Substitutions in a minibinder designed against TusB

The target is the protein TusB: MLHTLHRSPWLTDFAALLRLLSEGDELLLLQDGVTAAVDGNRYLESLRNAPIKVYALNEDLIARGLTGQISNDIILIDYTDFVRLTVKHPSQMAW

The starting binder is a 79-residue design: QSAFSAEMKELLKIFIELNKDNFKDSPLLYGRLYIQLAELDEGISPEEIKRLKKNVKKNPEFFKEPGESMLRHMKAELQ

A model of the two together, with the target as the first chain:
Amino acid sequence: MLHTLHRSPWLTDFAALLRLLSEGDELLLLQDGVTAAVDGNRYLESLRNAPIKVYALNEDLIARGLTGQISNDIILIDYTDFVRLTVKHPSQMAW
Amino acid sequence: QSAFSAEMKELLKIFIELNKDNFKDSPLLYGRLYIQLAELDEGISPEEIKRLKKNVKKNPEFFKEPGESMLRHMKAELQ
């Protein structure tokens, strides 16, 4: 399953997101959700312990001035990659 | 640098023009955009396209917000 986070992690049920993540799932951070990728963020530590890859849309990081502050564990992608991630998974869930 | 490939830009420009007067947000409209974008990508298989078409029918709401965001970023590049 592809999970997408569109809102800042403190505005969403992040605990529910973490509980639903299973091996083979992936998480994509979009819009304000890219704030979860900032180095030193407590939500990032929870994602590091999850058995999944975490991606962030680079354009949303640029728009928020965050590109220099992102954890090395986060995979930066563009819109071509976004479309490819969407089709890779049999199902999708937005947060 | 652009967040979009040249082929994606052409499709997105056409999509924006065709829908500028149809602002009643239809979830199926954004699902169609995703299908067309995926069809541009030669690395995406026919089976993956078929699965995407099925997912757009079953869960059209998923594609709405990401589609709107994609169009906003594209509109910003046109200015």
């Amino acid at each position: 399953m592809l999970h997408t986070l569109h809102r800042s992690p403190w505005l969403t049920d992040f605990a529910a997101l973490l509980r639903l993540l299973s091996e083979g799932d992936e998480l994509l951070l979009l819009q304000d959700g890219v704030t979860a990728a900032v180095d030193g963020n407590r939500y990032l530590e929870s994602l590091r312990n999850a058995p999944i890859k975490v991606y962030a849309l680079n354009e949303d990081l640029i728009a928020r001035g965050l590109t220099g502050q992102i954890s090395n564990d986060i995979i930066l992608i563009d819109y071509t990659d976004f479309v490819r991630l969407t089709v890779k998974h049999p199902s999708q869930m937005a947060w | 640098q652009s967040a979009f490939s040249a082929e994606m830009k052409e499709l997105l420009k056409i999509f924006i023009e065709l829908n500028k007067d149809n602002f009643k947000d239809s979830p199926l409209l954004y699902g169609r955009l995703y299908i067309q974008l995926a069809e541009l990508d030669e690395g995406i298989s026919p089976e993956e396209i078929k699965r995407l078409k099925k997912n757009v029918k079953k869960n059209p709401e998923f594609f709405k917000e990401p589609g709107e965001s994609m169009l906003r970023h594209m509109k910003a590049e046109l200015q």

All structures and binding effects described here are computed, and however plausible, none has been measured.

The first variant is F4L+E65R. Binder F4, in a loop, packs against target Y79, and E65, in helix 4, against target H6. In this binder, the pair sharply reduces predicted binding. No reliable complex emerges, so the lost aromatic ring and the reversed charge cannot be judged separately. The starting binder remains the working design.

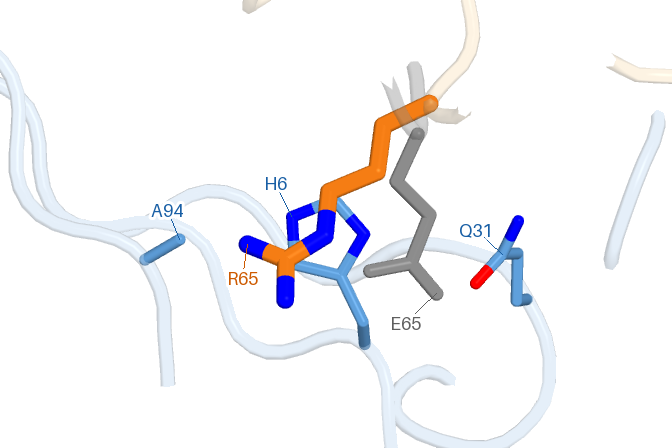
E65R near target H6, Q31 and A94, with the old side chain gray, the new one orange and target residues blue. Each close-up shows one of several predicted models, with close polar atoms joined by dashes; the discussion ignores those that don't recur across predictions.

I44L+L52M alters loop residue I44, which rests on target R84 and V87, and L52 in helix 3, which also meets V87. The prediction: a much worse binder. Its placement is uncertain, and the pair is dropped. Both substitutions preserve hydrophobicity, so side-chain shape may matter here.

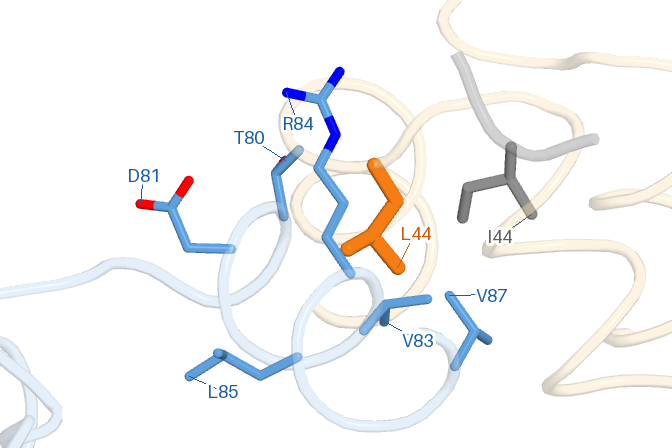
I44L, overlaid on the earlier pose, near target V83, R84 and V87.

In A38K+D41M+F63Y, A38 in helix 2 only grazes target V83 and V87, loop residue D41 forms a salt bridge with target R84, and F63 in helix 4 lies against target T86. Following these substitutions, the target is expected to be bound far less well than by the working design. The binder shifts, and Y63 packs against target F82 and T86, hydrogen bonding to the latter. Neither K38 nor M41 keeps a stable contact, and binder A3 and F4 leave the target. These losses, including the salt bridge, probably outweigh the gains.

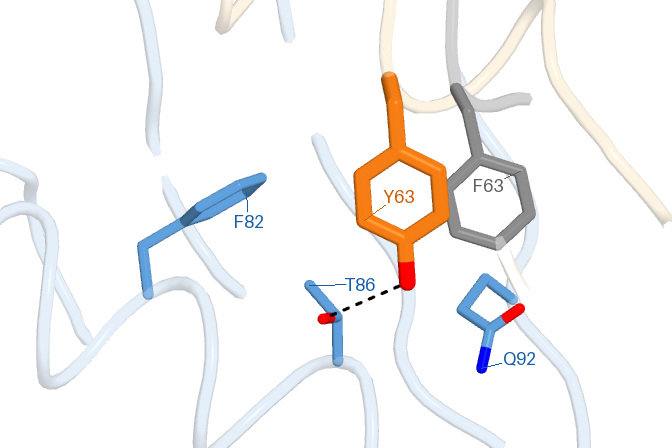
F63Y with target F82, T86 and Q92.

R51W+S69H+H73Y comes next. R51, in helix 3, hydrogen bonds to the backbone of target V87 and K88 and touches P90. In helix 4, S69 brushes target Q31 and Y79, while H73 packs against target E59 and Y79 and hydrogen bonds to D60 and Y79. For this variant, computed binding is much lower. No dependable pose is found, though tryptophan is unlikely to reproduce the arginine's backbone bonds.

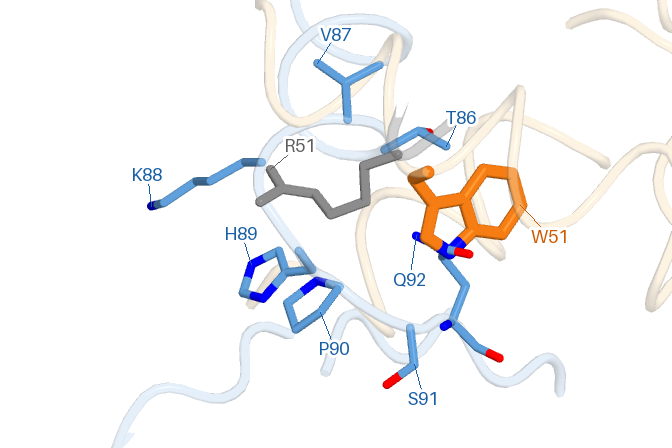
R51W, overlaid on the earlier pose, near target V87, K88 and P90.

A38G+I44P+L52I changes three binder residues that lie on or near target V87. In this binder, the combination greatly weakens modelled binding. The complex is too uncertain to interpret, but glycine can loosen a helix and proline restricts a loop, so the fold may suffer.

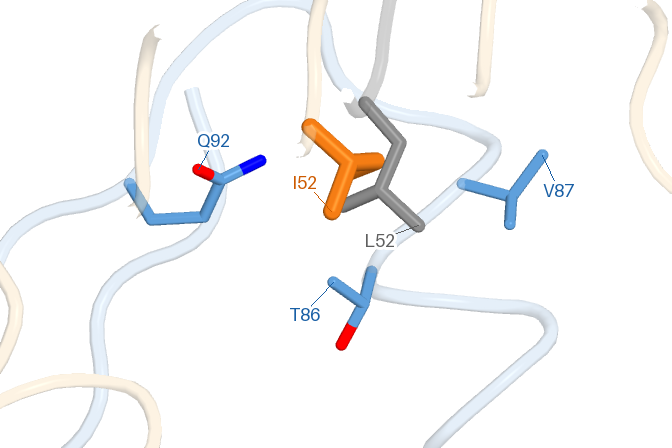
L52I with target T86, V87 and Q92.

F4Y+R51M+F62E affects the contact of F4 with target Y79, the backbone bonds of R51, and F62 in helix 4, whose ring lies against target T4, Q92, M93 and A94. The prediction: a far poorer binder. No credible pose results. A carboxylate is probably ill suited to the strand surface that the ring covers, and methionine cannot donate arginine's hydrogen bonds.

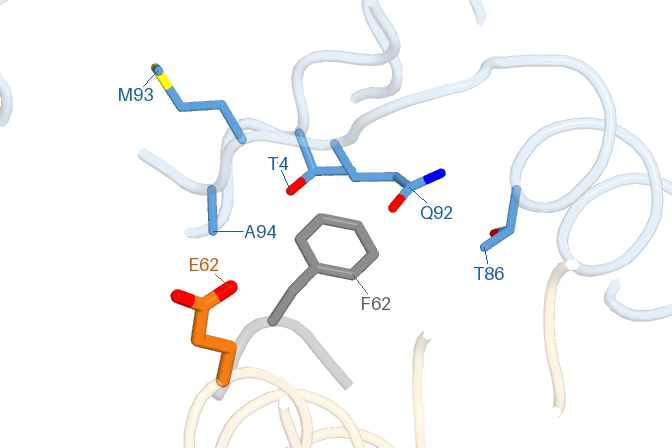
F62E, overlaid on the earlier pose, near target T4, Q92, M93 and A94.

In A38R+E48S+M70P, A38 and helix 3 residue E48 both skim target V87, while M70 in helix 4 packs against target Y79. After these changes, the target is predicted to be held much more weakly than by the working design. The binding mode is unresolved, and proline inside helix 4 is one plausible cause.

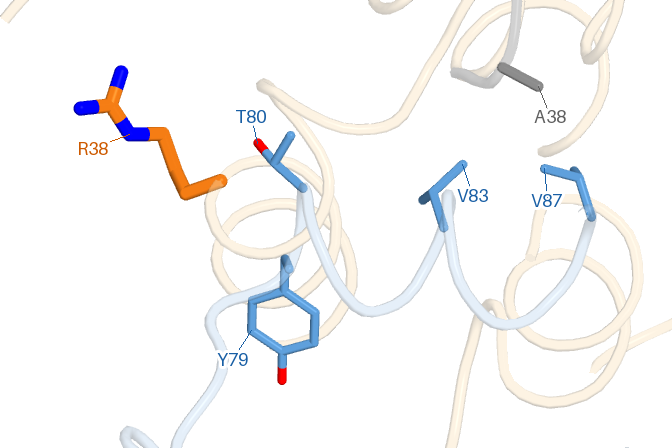
A38R, overlaid on the earlier pose, near target V83 and V87.

A3K+I44L+E65K replaces loop residue A3, which touches target E59 and Y79, along with I44 on target R84 and V87 and E65 on target H6. For this set, predicted binding is lower. In a shifted pose, K3 forms a salt bridge with target D78, L44 meets V83 and R84, and K65 retains H6 while its backbone bonds to Q31. Binder M8 loses target Y79 and T80, and binder L37 loses V83. The new polar contacts may not repay that packing, and the working design stays unchanged.

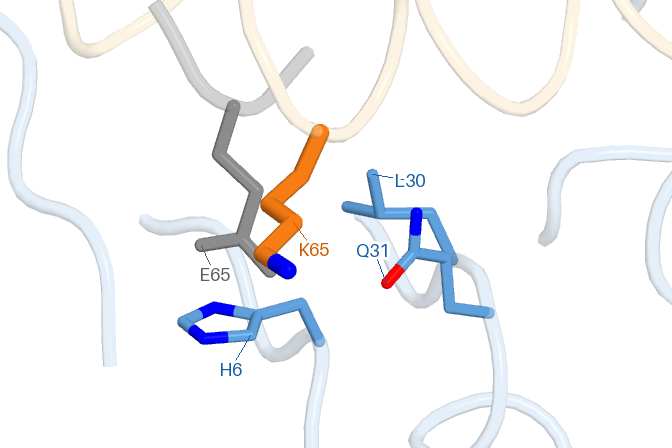
E65K with target H6, L30 and Q31.

A38E+S69G+M70R changes two peripheral residues, A38 near target V83 and S69 near target Q31, plus M70 against target Y79. In this binder, the substitutions strongly reduce expected binding. No trustworthy pose is obtained. Glycine may destabilize helix 4, and arginine brings charge to a hydrophobic contact.

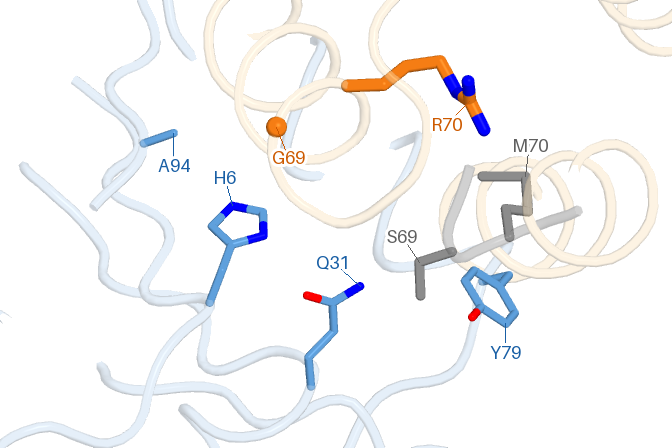
M70R and S69G, overlaid on the earlier pose, near target H6, Q31 and Y79.

E65K+P66A+H73W lies entirely in helix 4, where E65 touches target H6, P66 touches H6 and F82, and H73 engages E59, D60 and Y79. The prediction: a better binder. W73 spreads across target L57, D60, Y79 and F82 and keeps a hydrogen bond to D60. K65 meets H6 and A94, A66 retains F82, and binder Y34 gains a hydrogen bond to target T86. The indole probably covers more hydrophobic surface while still donating a hydrogen bond, and alanine may steady the helix. No substitution is isolated, and E65K also appears in a weaker variant. All three are carried into the working design.

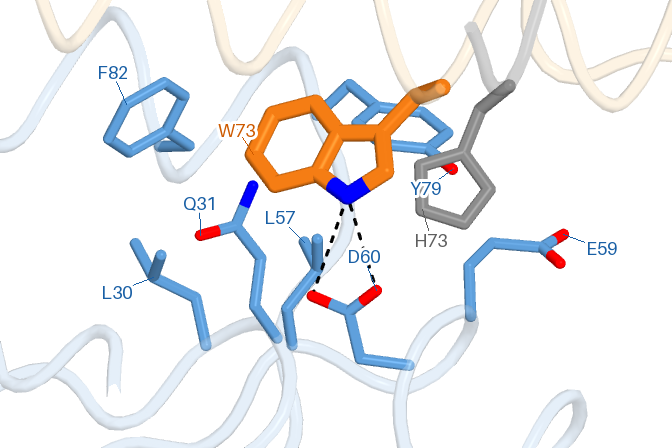
H73W with target L57, E59, D60, Y79 and F82.

On this background, I44E+L52Y changes I44, now against target V83 and R84, and L52, still against target V87. With this pair, the target is expected to be bound far worse than by the working design. The pose is uncertain, but both substitutions bring polar groups toward exposed valines, which may be costly.

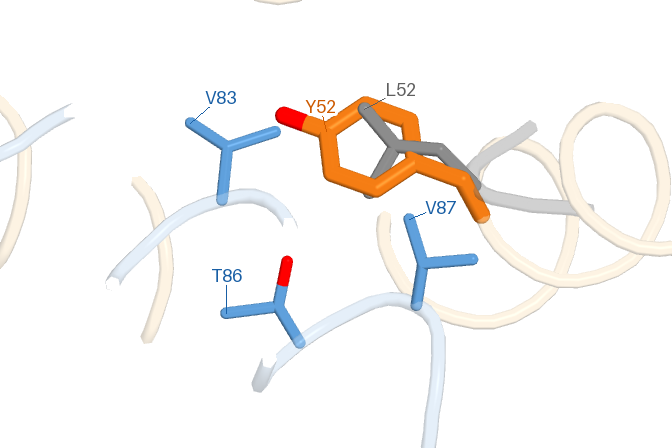
L52Y with target V83, T86 and V87.

In Y34I+E48W+L52V, Y34 in helix 2 packs against target F82 and V83 and bonds to T86. E48 now forms a salt bridge with target R84 and, like L52, touches V87. For this variant, modelled binding is far lower. No reliable arrangement appears. Losing both the tyrosine hydroxyl and the glutamate charge could contribute.

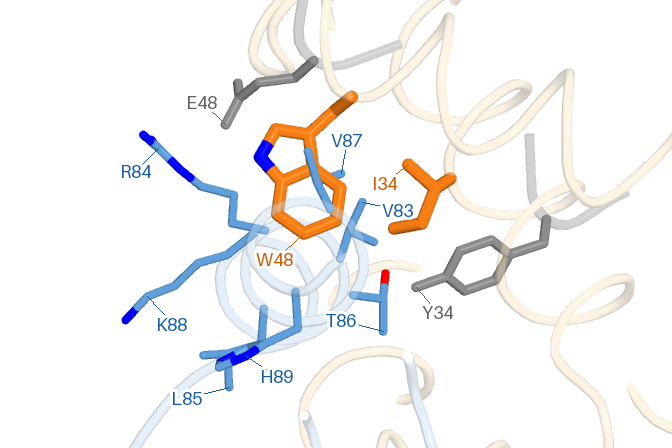
Y34I and E48W, overlaid on the earlier pose, near target V83, R84, T86 and V87.

N59S+K65R+S69T changes loop residue N59, which hydrogen bonds to target Q92 and its backbone, K65 on target H6 and A94, and S69, lightly touching target H6, L30 and Q31. In this binder, the three markedly reduce predicted binding. There is no dependable complex to explain this, although serine may be too short to reach Q92.

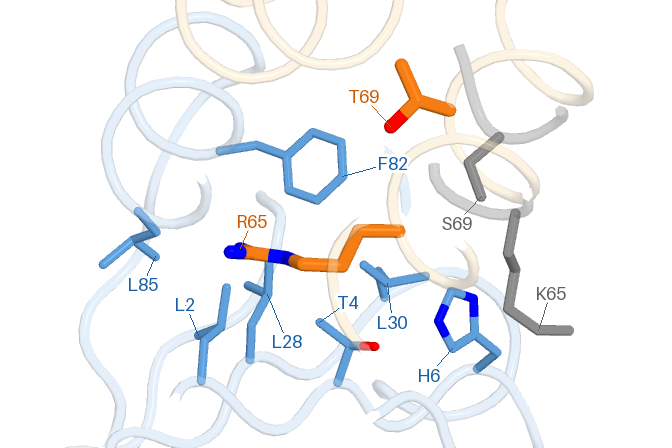
K65R and S69T, overlaid on the earlier pose, near target T4, H6 and L30.

In D41Y+G43F+R51E, D41 now hydrogen bonds to target T80, its loop neighbor G43 skims target T80 and R84, and R51 rests on target V87. The prediction: a worse binder. F43 packs against T80, but Y41 makes no lasting contact and E51 scarcely reaches V87. Binder F62 also loses target T86. The added packing seems insufficient to offset these losses, and the set is discarded.

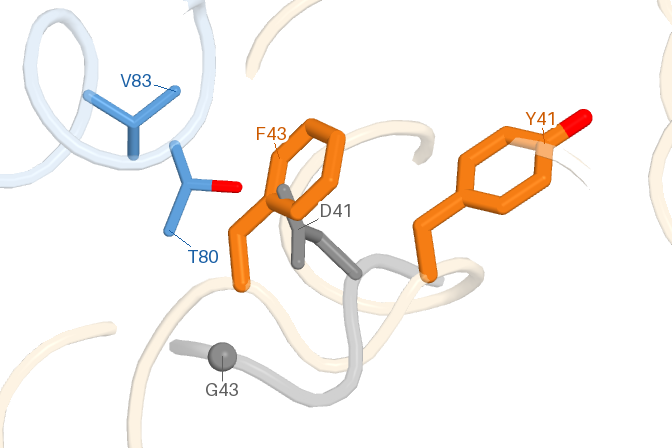
G43F and D41Y with target T80 and V83.

F62H+W73V changes two aromatic residues of helix 4, with F62 covering target T4, T86 and Q92 to A94, and W73 covering target L57, D60, Y79 and F82. Following this pair, the target should be bound much less well than by the working design, according to the prediction. The binder cannot be placed reliably. Smaller side chains probably leave both surfaces poorly covered.

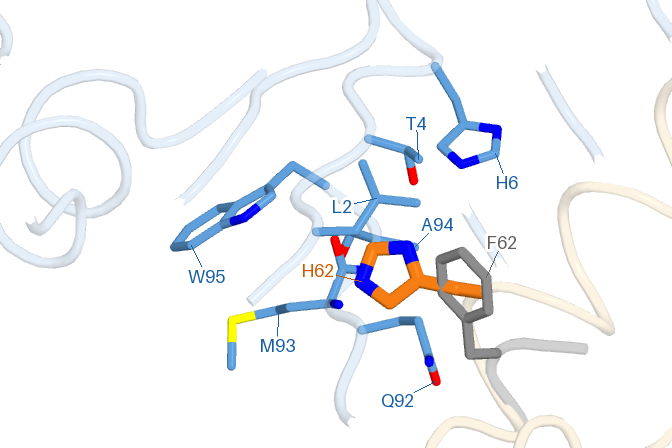
F62H, overlaid on the earlier pose, near target T4, Q92, M93 and A94.

I16V+L52F combines I16 in helix 1, which has no stable target contact, with L52 against target V87. For this pair, computed binding is higher. The binder repositions, and F52 packs against target F82 and V83. Binder L11 gains target V83, and binder F15 and L37 gain target Y79, while A3 and F4 release it. A large ring without tyrosine's hydroxyl may suit this hydrophobic patch, though the other substitutions at position 52 all come with different partners. V16 remains off the interface but could act through the fold. Both substitutions are kept.

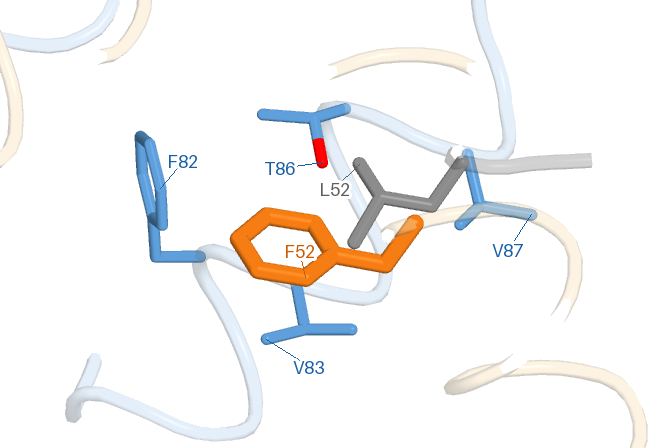
L52F with target F82, V83, T86 and V87.

The best design carries I16V+L52F+E65K+P66A+H73W, has a confidently modelled interface, and is predicted to bind far better than the starting binder: QSAFSAEMKELLKIFVELNKDNFKDSPLLYGRLYIQLAELDEGISPEEIKRFKKNVKKNPEFFKKAGESMLRWMKAELQ

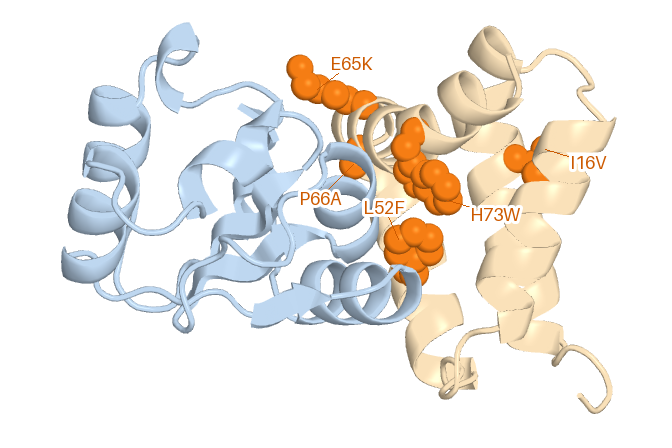
The final complex, with the target pale blue, the binder pale orange and side chains differing from the start as orange spheres.

The predictions favor hydrophobic coverage of the target helix bearing Y79, F82 and V83. Binder F15, L37, M70, L71 and M74 surround Y79, F52, F63 and A66 meet F82, and L11, I44 and F52 meet V83. An aromatic ring at binder position 62 suits the target strands at T4 and Q92 to A94. Tryptophan is favored at position 73, where it finally packs against target E59 and hydrogen bonds to Y79. Among polar contacts, the models favor an acid at binder 48 opposite target R84, asparagines at 55 and 59 bonding to the target backbone at T86 and Q92, and a small serine at 69 bonding to target H6.

Because every variant combines substitutions, the cautions are tentative. The predictions disfavor charge at binder positions 44, 62 and 70, smaller residues at 62 and 73, new glycines or prolines within helices, and replacement of D41 or R51. They also suggest that an added hydrogen bond or salt bridge is of little use when it costs existing packing.